Sequence edits in a minibinder against a predicted Bermanella thioesterase

The target is a predicted thioesterase from Bermanella, or possibly one domain of it.

Target sequence: MSDMQWDYEQPFTMEVCIAEKDTDRLGHTNNQVYLNWMEEISWQHIEAVGITWEKQEADGKAMAIRHTELDYENASYAGEQIIVATWITSCERRMTTSRAFQIVRVQDQKTLVRGRCDYVCIDLKRGKPARMPDWYEATLKSMIPESLSAASQE

Starting binder sequence: GDDFFSDDGHGRMIIDAYFFTKGDKKYTLFVIYVKQVDGVLLLFKLRDDSDDSNKVPSRPPQLLSIEEAKEARKALKELFDDDDDDN

Structure prediction before any mutation:
Amino acid sequence: MSDMQWDYEQPFTMEVCIAEKDTDRLGHTNNQVYLNWMEEISWQHIEAVGITWEKQEADGKAMAIRHTELDYENASYAGEQIIVATWITSCERRMTTSRAFQIVRVQDQKTLVRGRCDYVCIDLKRGKPARMPDWYEATLKSMIPESLSAASQE
Amino acid sequence: GDDFFSDDGHGRMIIDAYFFTKGDKKYTLFVIYVKQVDGVLLLFKLRDDSDDSNKVPSRPPQLLSIEEAKEARKALKELFDDDDDDN
């Protein structure tokens, strides 16, 4: 488990056993299901540091997905154990955040999917771009892997 | 969704989201680019975000079948054709 080859250090992870309901007629995990796991782990990640929906709603500010990319590298099947990993990879100008994802099968350590999301902070009442609170930006920046933070300071 | 990718599981998906208002309604337009071994597919989905009965704004779109994508493209065209004053 700790010897998994992740793209970055310090991933936030969750374990999933793929169920038959997650697969299509060809027996492959449905492509939408990977998106659902990416959403789920993203919420677990920020909730673990106290950034709950209730707090974002009370502040009237939340992060909306602007851009998503997925690279499907290997198929997966019901009964397989996988680890979903995520990282905050950037946070800029109190307005934007990016995430990376890597989904790996435990049995053979193959990467199944690599993904990333770009987010923009919005004012929930107006539906328009807005700056996040300072505490929110500081929290997100503290979650960025050191290798990515060091590269951006040149 | 069925059959956007090859049997070996390789593929790429890109989803862009555009937030806008028209009148007093809020919308998100999803533009979905799917790359497969044998080609590229461009898909559209329009989501009405005006009702607070919808959940978190960061929720990704449901993947579309080819038929659903055609219907979404048609709906998008109809939404904007009423406001098109230029030829």

All structures and binding outcomes described here come from computational prediction, and none has been measured.

1. Changing binder methionine 13 to glutamine and proline 57 to serine is predicted to diminish binding severely, leaving the starting design as the incumbent. In that design, Met13 pairs its backbone with target Leu70, while the loop residue Pro57 nestles among target Trp53, Ala62, Ile122 and Leu124. The variant cannot be placed reliably. Polar serine plausibly suits this hydrophobic patch poorly, although either edit could be responsible.

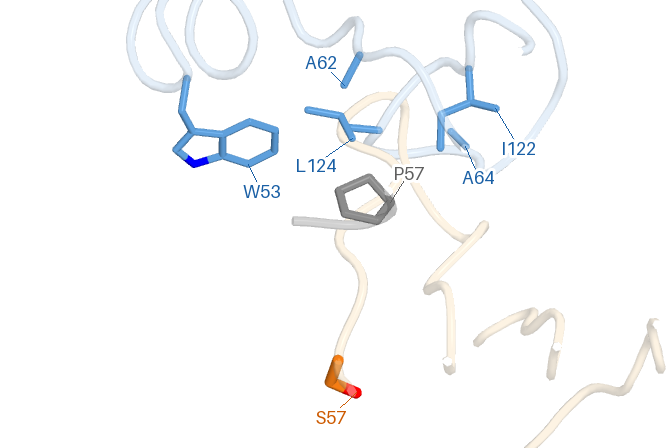
Proline 57 to serine, overlaid on the earlier pose, with the old side chain gray, the new one orange, and target Trp53, Ala62, Ala64, Ile122 and Leu124 blue. In every panel, a dashed line is a polar contact in that particular model; some don't hold up in repeat predictions, and the text doesn't count them.

2. With aspartate 7 to asparagine and aspartate 52 to proline, the variant ranks better and becomes the incumbent. Neither new loop residue holds a lasting contact, and the backbone hydrogen bond from position 7 to target His28 disappears. The binder shifts, bringing its Met13 against target Leu35 and its Arg12 against target Asp71, while giving up contacts with target Asn31, Glu69 and Glu73. The benefit may be indirect, through loop shape or reduced negative charge.

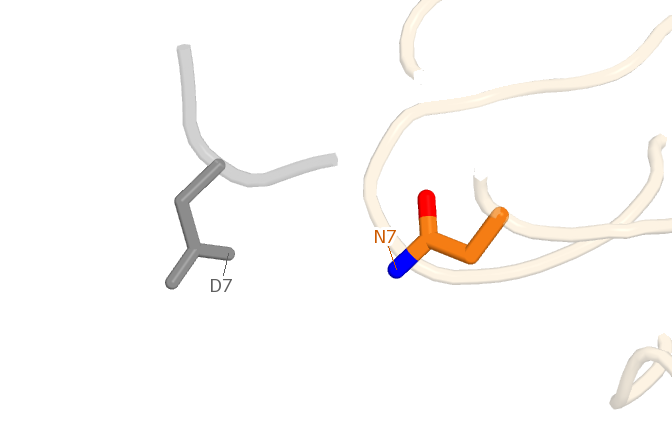
Aspartate 7 to asparagine, with the old binder overlaid on the new pose and no target residue near enough to draw.

3. Glycine 11 to tryptophan, with phenylalanine 19 to glutamate, is predicted to be highly damaging. Both sites lie in the binder's first strand, where Gly11 pairs with the backbone of target Tyr72 and Phe19 rests on target Ala64. No dependable pose emerges. Crowding at position 11 and a charge on a nonpolar surface at position 19 are both plausible causes.

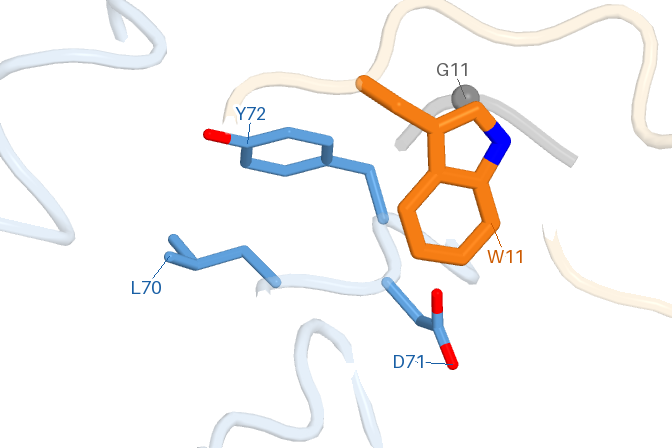
Glycine 11 to tryptophan on the earlier pose, beside target Leu70, Asp71 and Tyr72.

4. On changing glycine 11 to histidine and alanine 17 to aspartate, predicted affinity falls steeply. Binder Ala17 ordinarily lies against target Arg66 and pairs with its backbone. Although aspartate might seem to complement arginine, the variant has no well-defined placement. Either edit may disturb the strand pairing, since histidine needs more room than glycine and aspartate forms strands poorly.

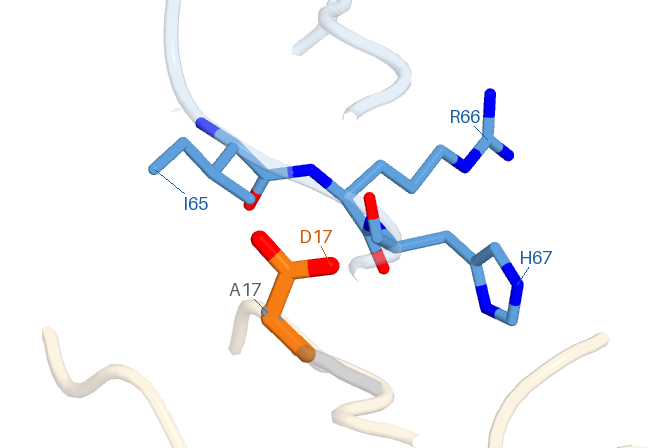
Alanine 17 to aspartate on the earlier pose, near target Ile65, Arg66 and His67.

5. The variant carrying methionine 13 to phenylalanine and aspartate 16 to glycine ranks far worse. In the incumbent, Met13 touches target Leu35 and Tyr72, and Asp16 hydrogen-bonds to target His67; after the edits, the bound arrangement is uncertain. A rigid ring may fit less readily than methionine, while glycine removes a side chain and could loosen the strand.

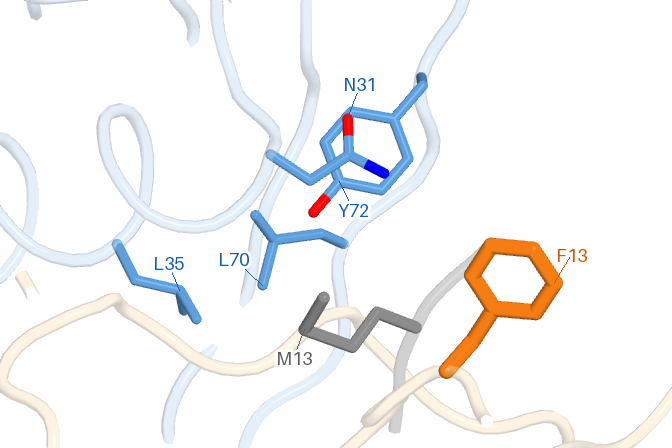
Methionine 13 to phenylalanine on the earlier pose, among target Asn31, Leu35, Leu70 and Tyr72.

6. Lysine 55 to glutamate and glutamine 62 to valine are together predicted to diminish binding greatly. Neither loop position engages the target consistently, before or after. The binder nevertheless moves, losing the packing of its Arg12 on target Asp71 and its Met13 on target Leu35, along with the hydrogen bond from its Lys26 to target Lys125. Contacts at the edited sites do not explain this result.

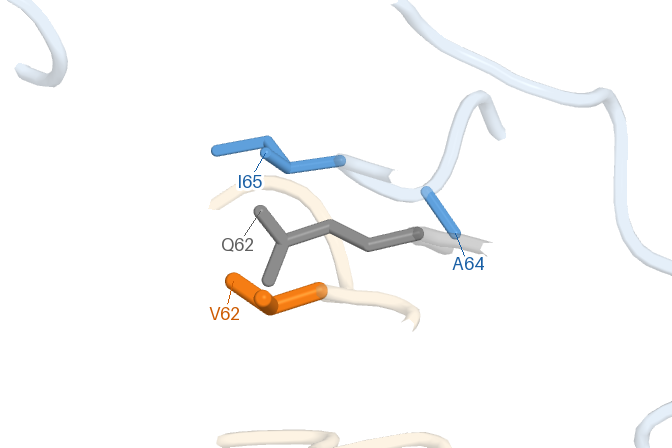
Glutamine 62 to valine near target Ala64 and Ile65, with the old binder overlaid on the new pose.

7. Alanine 17 to tryptophan, with aspartate 83 to glutamate, is predicted to be tolerated, ranking about level with the incumbent, which is retained. Binder Trp17 keeps the backbone pairing with target Arg66, spreads onto target Ile65 and His67, and hydrogen-bonds to target Thr68. Position 83 has no persistent contact either way. The gains may be offset elsewhere, as binder Met13 leaves target Leu35 and the bond to target Lys125 is lost.

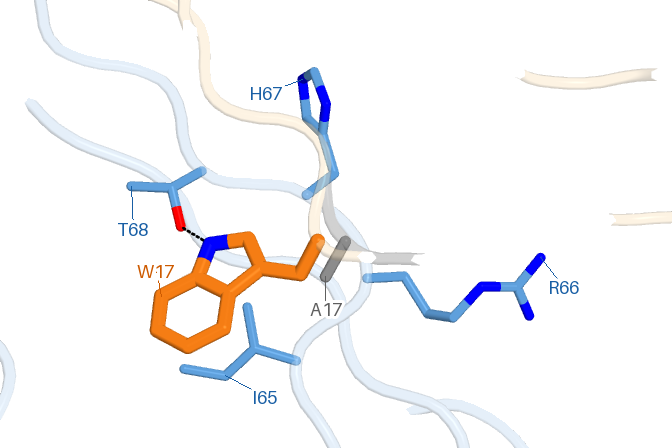
Alanine 17 to tryptophan, with target Ile65, Arg66, His67 and Thr68.

8. After the edits arginine 12 to glutamate and isoleucine 15 to alanine, predicted affinity decreases sharply. The salt bridge from binder Arg12 to target Asp71 gives way to neighbouring negative charges. Binder Ala15 still pairs with the backbone of target Thr68 but lacks isoleucine's packing against that residue and target Leu35. Repulsion and lost hydrophobic contact probably outweigh the new packing elsewhere along the strand.

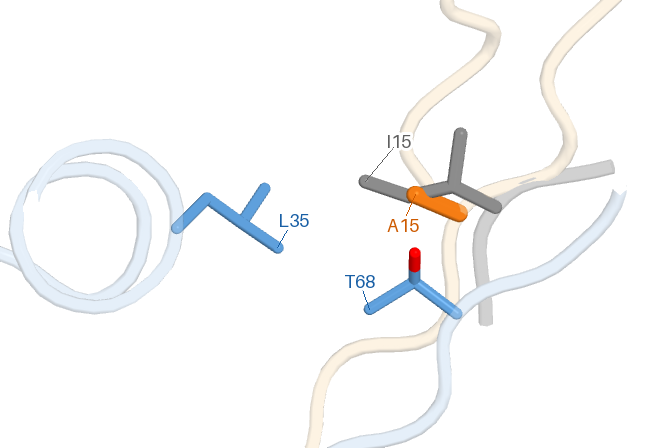
Isoleucine 15 to alanine, facing target Leu35 and Thr68.

9. Combining isoleucine 14 to valine with phenylalanine 19 to isoleucine gives a variant that ranks worse. Binder position 14 exchanges target His67 for Glu69, and position 19 exchanges target Ala64 for Ile122. The smaller side chains may cover the surface less well, and an added salt bridge from binder Arg12 to target Glu69 apparently does not compensate.

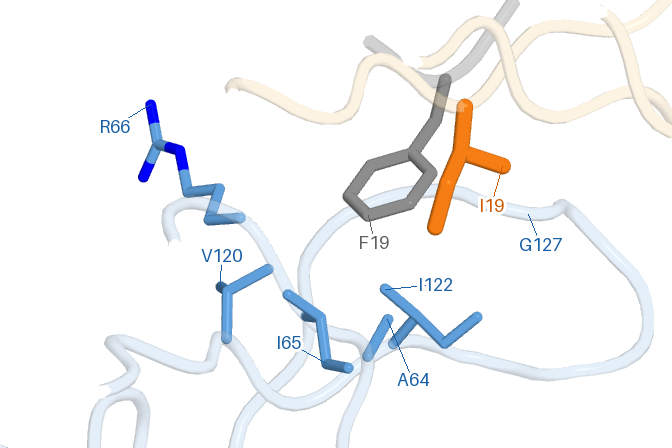
Phenylalanine 19 to isoleucine, with target Ala64, Ile65, Arg66, Val120, Ile122 and Gly127.

10. Methionine 13 to tyrosine and isoleucine 15 to lysine are jointly predicted to be very damaging. Both original side chains lean on target Leu35, and without them no convincing complex forms. A hydroxyl-bearing ring and a positive charge would presumably be costly to bury against that leucine.

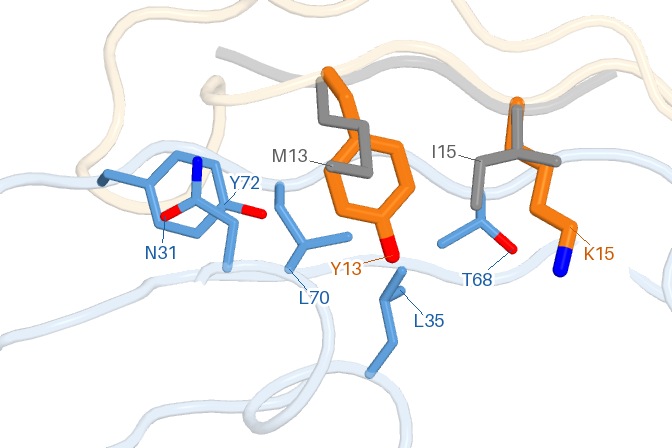
Methionine 13 to tyrosine and isoleucine 15 to lysine on the earlier pose, with target Asn31, Leu35, Thr68, Leu70 and Tyr72.

11. With aspartate 16 to lysine and lysine 26 to glutamate, predicted affinity falls. Binder Lys16 still hydrogen-bonds to target His67 and also lies against it. In the binder's second strand, Lys26 donates hydrogen bonds to the backbone of target Leu124 and Lys125, whereas Glu26 only grazes target Arg126 and Gly127. Losing that donor may matter, but the pose also shifts, adding polar contacts and separating binder Met13 from target Leu35.

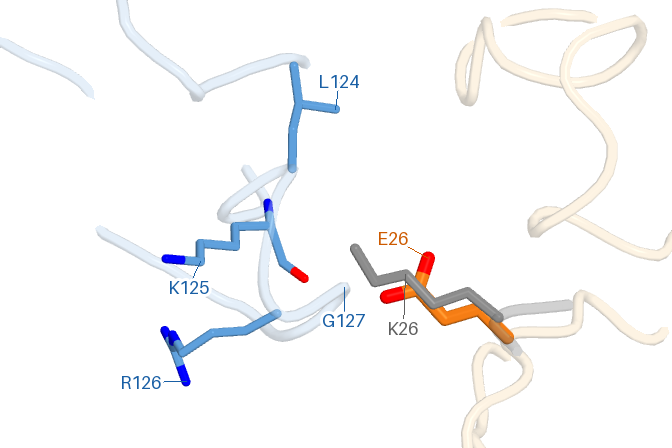
Lysine 26 to glutamate, beside target Leu124, Lys125, Arg126 and Gly127.

12. A variant bearing glycine 11 to isoleucine and phenylalanine 19 to alanine ranks far worse. Its position on the target is unresolved. Branched isoleucine could obstruct the backbone's approach to target Tyr72, and alanine removes the ring that covers target Ala64, but the effects cannot be separated.

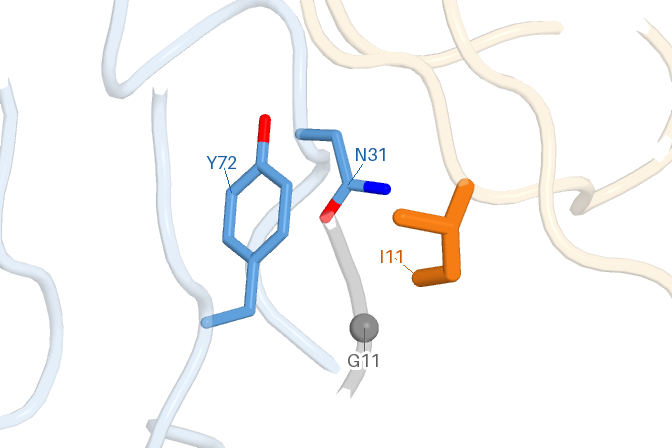
Glycine 11 to isoleucine on the earlier pose, near target Asn31 and Tyr72.

13. Changing isoleucine 15 to proline and lysine 26 to arginine is predicted to diminish binding drastically. No trustworthy pose remains. Proline is the likelier cause on chemical grounds, because it lacks the amide hydrogen used in strand pairing and sits where the binder's backbone meets target Thr68. Arginine preserves the charge at position 26.

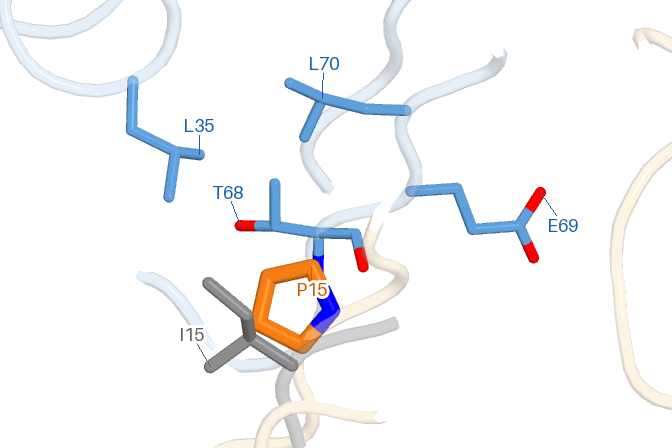
Isoleucine 15 to proline on the earlier pose, with target Leu35, Thr68, Glu69 and Leu70.

14. Changing phenylalanine 5 to leucine and lysine 26 to arginine is predicted to boost binding, and this variant becomes the incumbent. Where binder Phe5 has no stable contact, Leu5 lies against target Asn31 and hydrogen-bonds to it through its own backbone. Binder Arg26 rests on target Gly127 in place of lysine's hydrogen bonds. In the shifted pose, binder Ser6 and Asn7 bond to target Asp24 and His28 respectively, although binder Met13 leaves target Leu35. Closer seating of the N-terminal loop may explain the gain, which cannot be assigned to either edit alone.

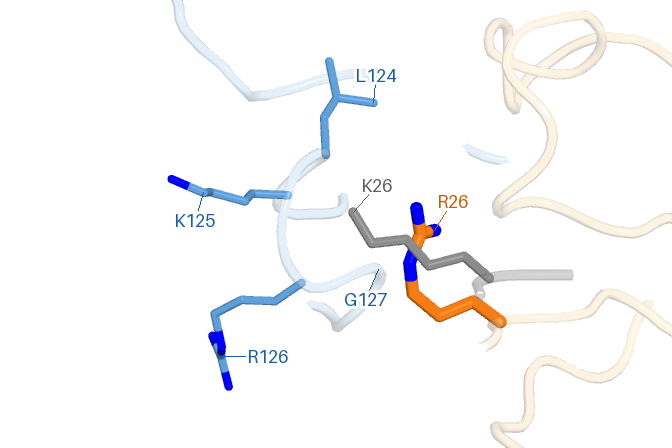
Lysine 26 to arginine, beside target Leu124, Lys125, Arg126 and Gly127.

15. When methionine 13 to leucine accompanies alanine 17 to glutamine, predicted affinity decreases. Binder Leu13 retains the contacts with target Leu70 and Tyr72, and Gln17 stays paired with target Arg66 while reaching target Ile65. The binder moves, however, and its N-terminal loop loses hydrogen bonds to target Asp24, His28 and Asn31, which may account for the decline.

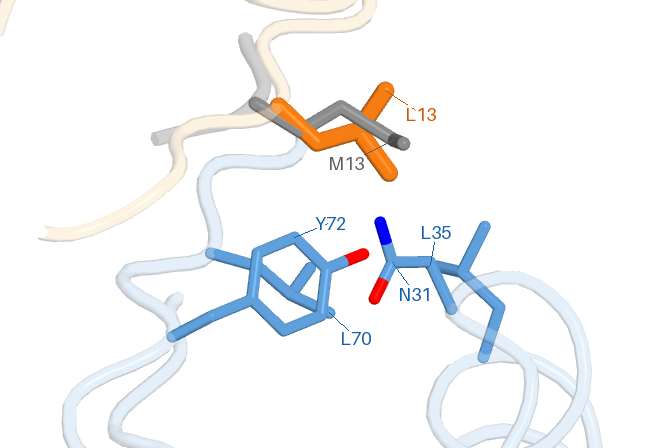
Methionine 13 to leucine, with target Asn31, Leu35, Leu70 and Tyr72.

16. Pairing methionine 13 to leucine with valine 37 to lysine yields a variant that ranks worse. Binder Leu13 adds contact with target Leu35, while loop position 37 has no regular partner on the target before or after. The pose again shifts and the same N-terminal hydrogen bonds disappear, suggesting that the extra packing cannot replace them.

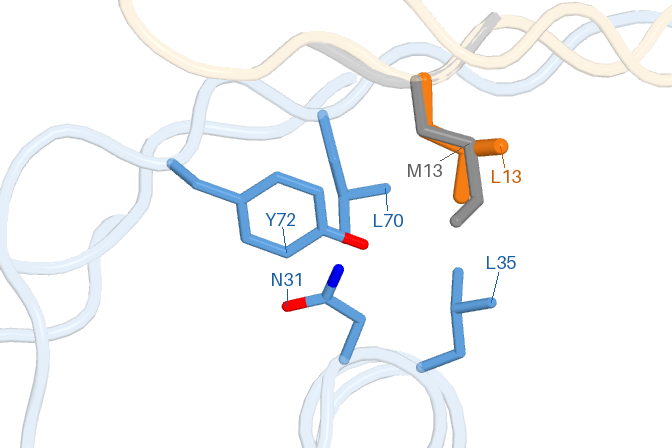
Methionine 13 to leucine, amid target Asn31, Leu35, Leu70 and Tyr72.

17. Histidine 10 to proline, with methionine 13 to leucine, leaves predicted affinity essentially unchanged, and the incumbent stays. Binder position 10 only brushes target Tyr72 in either form, while Leu13 fits against target Leu35, Leu70 and Tyr72. The N-terminal loop loses its bond to target His28 but rearranges, with Ser6 now bonding to target Asn31 and Asn7 to target Asp24. Leucine thus seems acceptable when this loop remains attached.

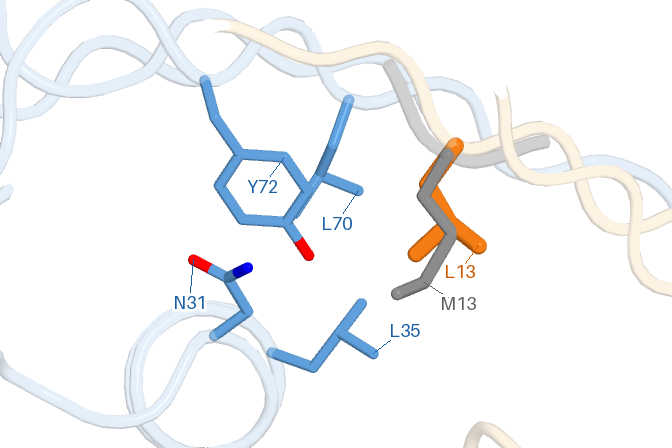
Methionine 13 to leucine, alongside target Asn31, Leu35, Leu70 and Tyr72.

18. Serine 6 to glutamine, with arginine 12 to tryptophan, is predicted to be severely damaging. In the incumbent, Ser6 hydrogen-bonds to target Asp24 and Arg12 forms salt bridges with target Glu69 and Asp71. The variant finds no reliable placement. Tryptophan cannot complement those acidic residues, and glutamine may be too long for the loop's bonding geometry, so both edits could contribute.

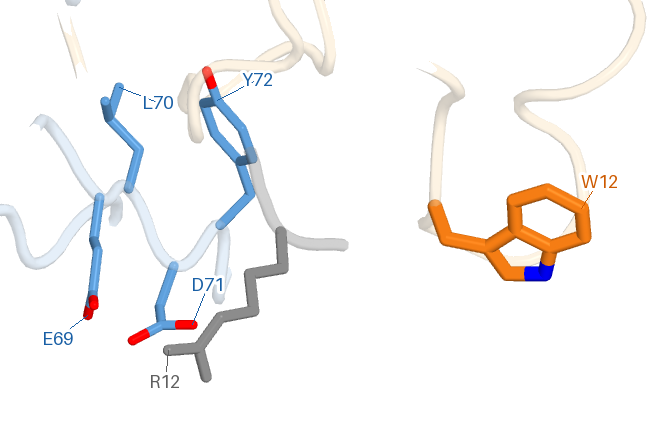
Arginine 12 to tryptophan on the earlier pose, with target Glu69, Leu70, Asp71 and Tyr72.

The best design overall is variant 14, which ranks far better than the start and has a confidently predicted interface. It carries phenylalanine 5 to leucine, aspartate 7 to asparagine, lysine 26 to arginine and aspartate 52 to proline.

Final binder sequence: GDDFLSNDGHGRMIIDAYFFTKGDKRYTLFVIYVKQVDGVLLLFKLRDDSDPSNKVPSRPPQLLSIEEAKEARKALKELFDDDDDDN

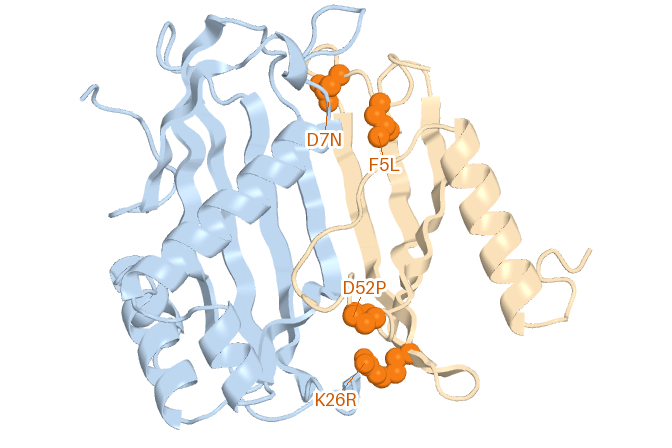
The whole final complex, with the target pale blue, the binder pale orange and the side chains that differ from the start as orange spheres.

The predictions favor a binder that pairs a strand with the target's own, joining the backbones of binder residues 11, 13, 15 and 17 to target Tyr72, Leu70, Thr68 and Arg66. Because the edits come in pairs, individual side-chain preferences remain inferences. They point to glycine at 11, a positive charge at 12 facing target Glu69 and Asp71, methionine or in some settings leucine at 13, a substantial hydrophobic residue at 15 against target Leu35, and an aromatic ring at 19 near target Ala64 and Val120. Alanine suffices at 17, although tryptophan also fits.

Around that strand, the favored design anchors its N-terminal loop through Leu5 and the small polar Ser6 and Asn7, which meet target Asp24, His28 and Asn31, and keeps a basic residue at 26 beside target Gly127. Another binder loop sets Val56 and Pro57 on the hydrophobic surface around target Trp53, flanked by salt bridges from Lys55 and Arg59 to target Glu57 and Glu39. The predictions argue against bulk at 11, glutamine or aromatic rings at 13, alanine, lysine or proline at 15, serine at 57, and acidic residues at 12, 17, 19, 26 or 55. Added packing appears to offer little when it costs the binder its other anchors.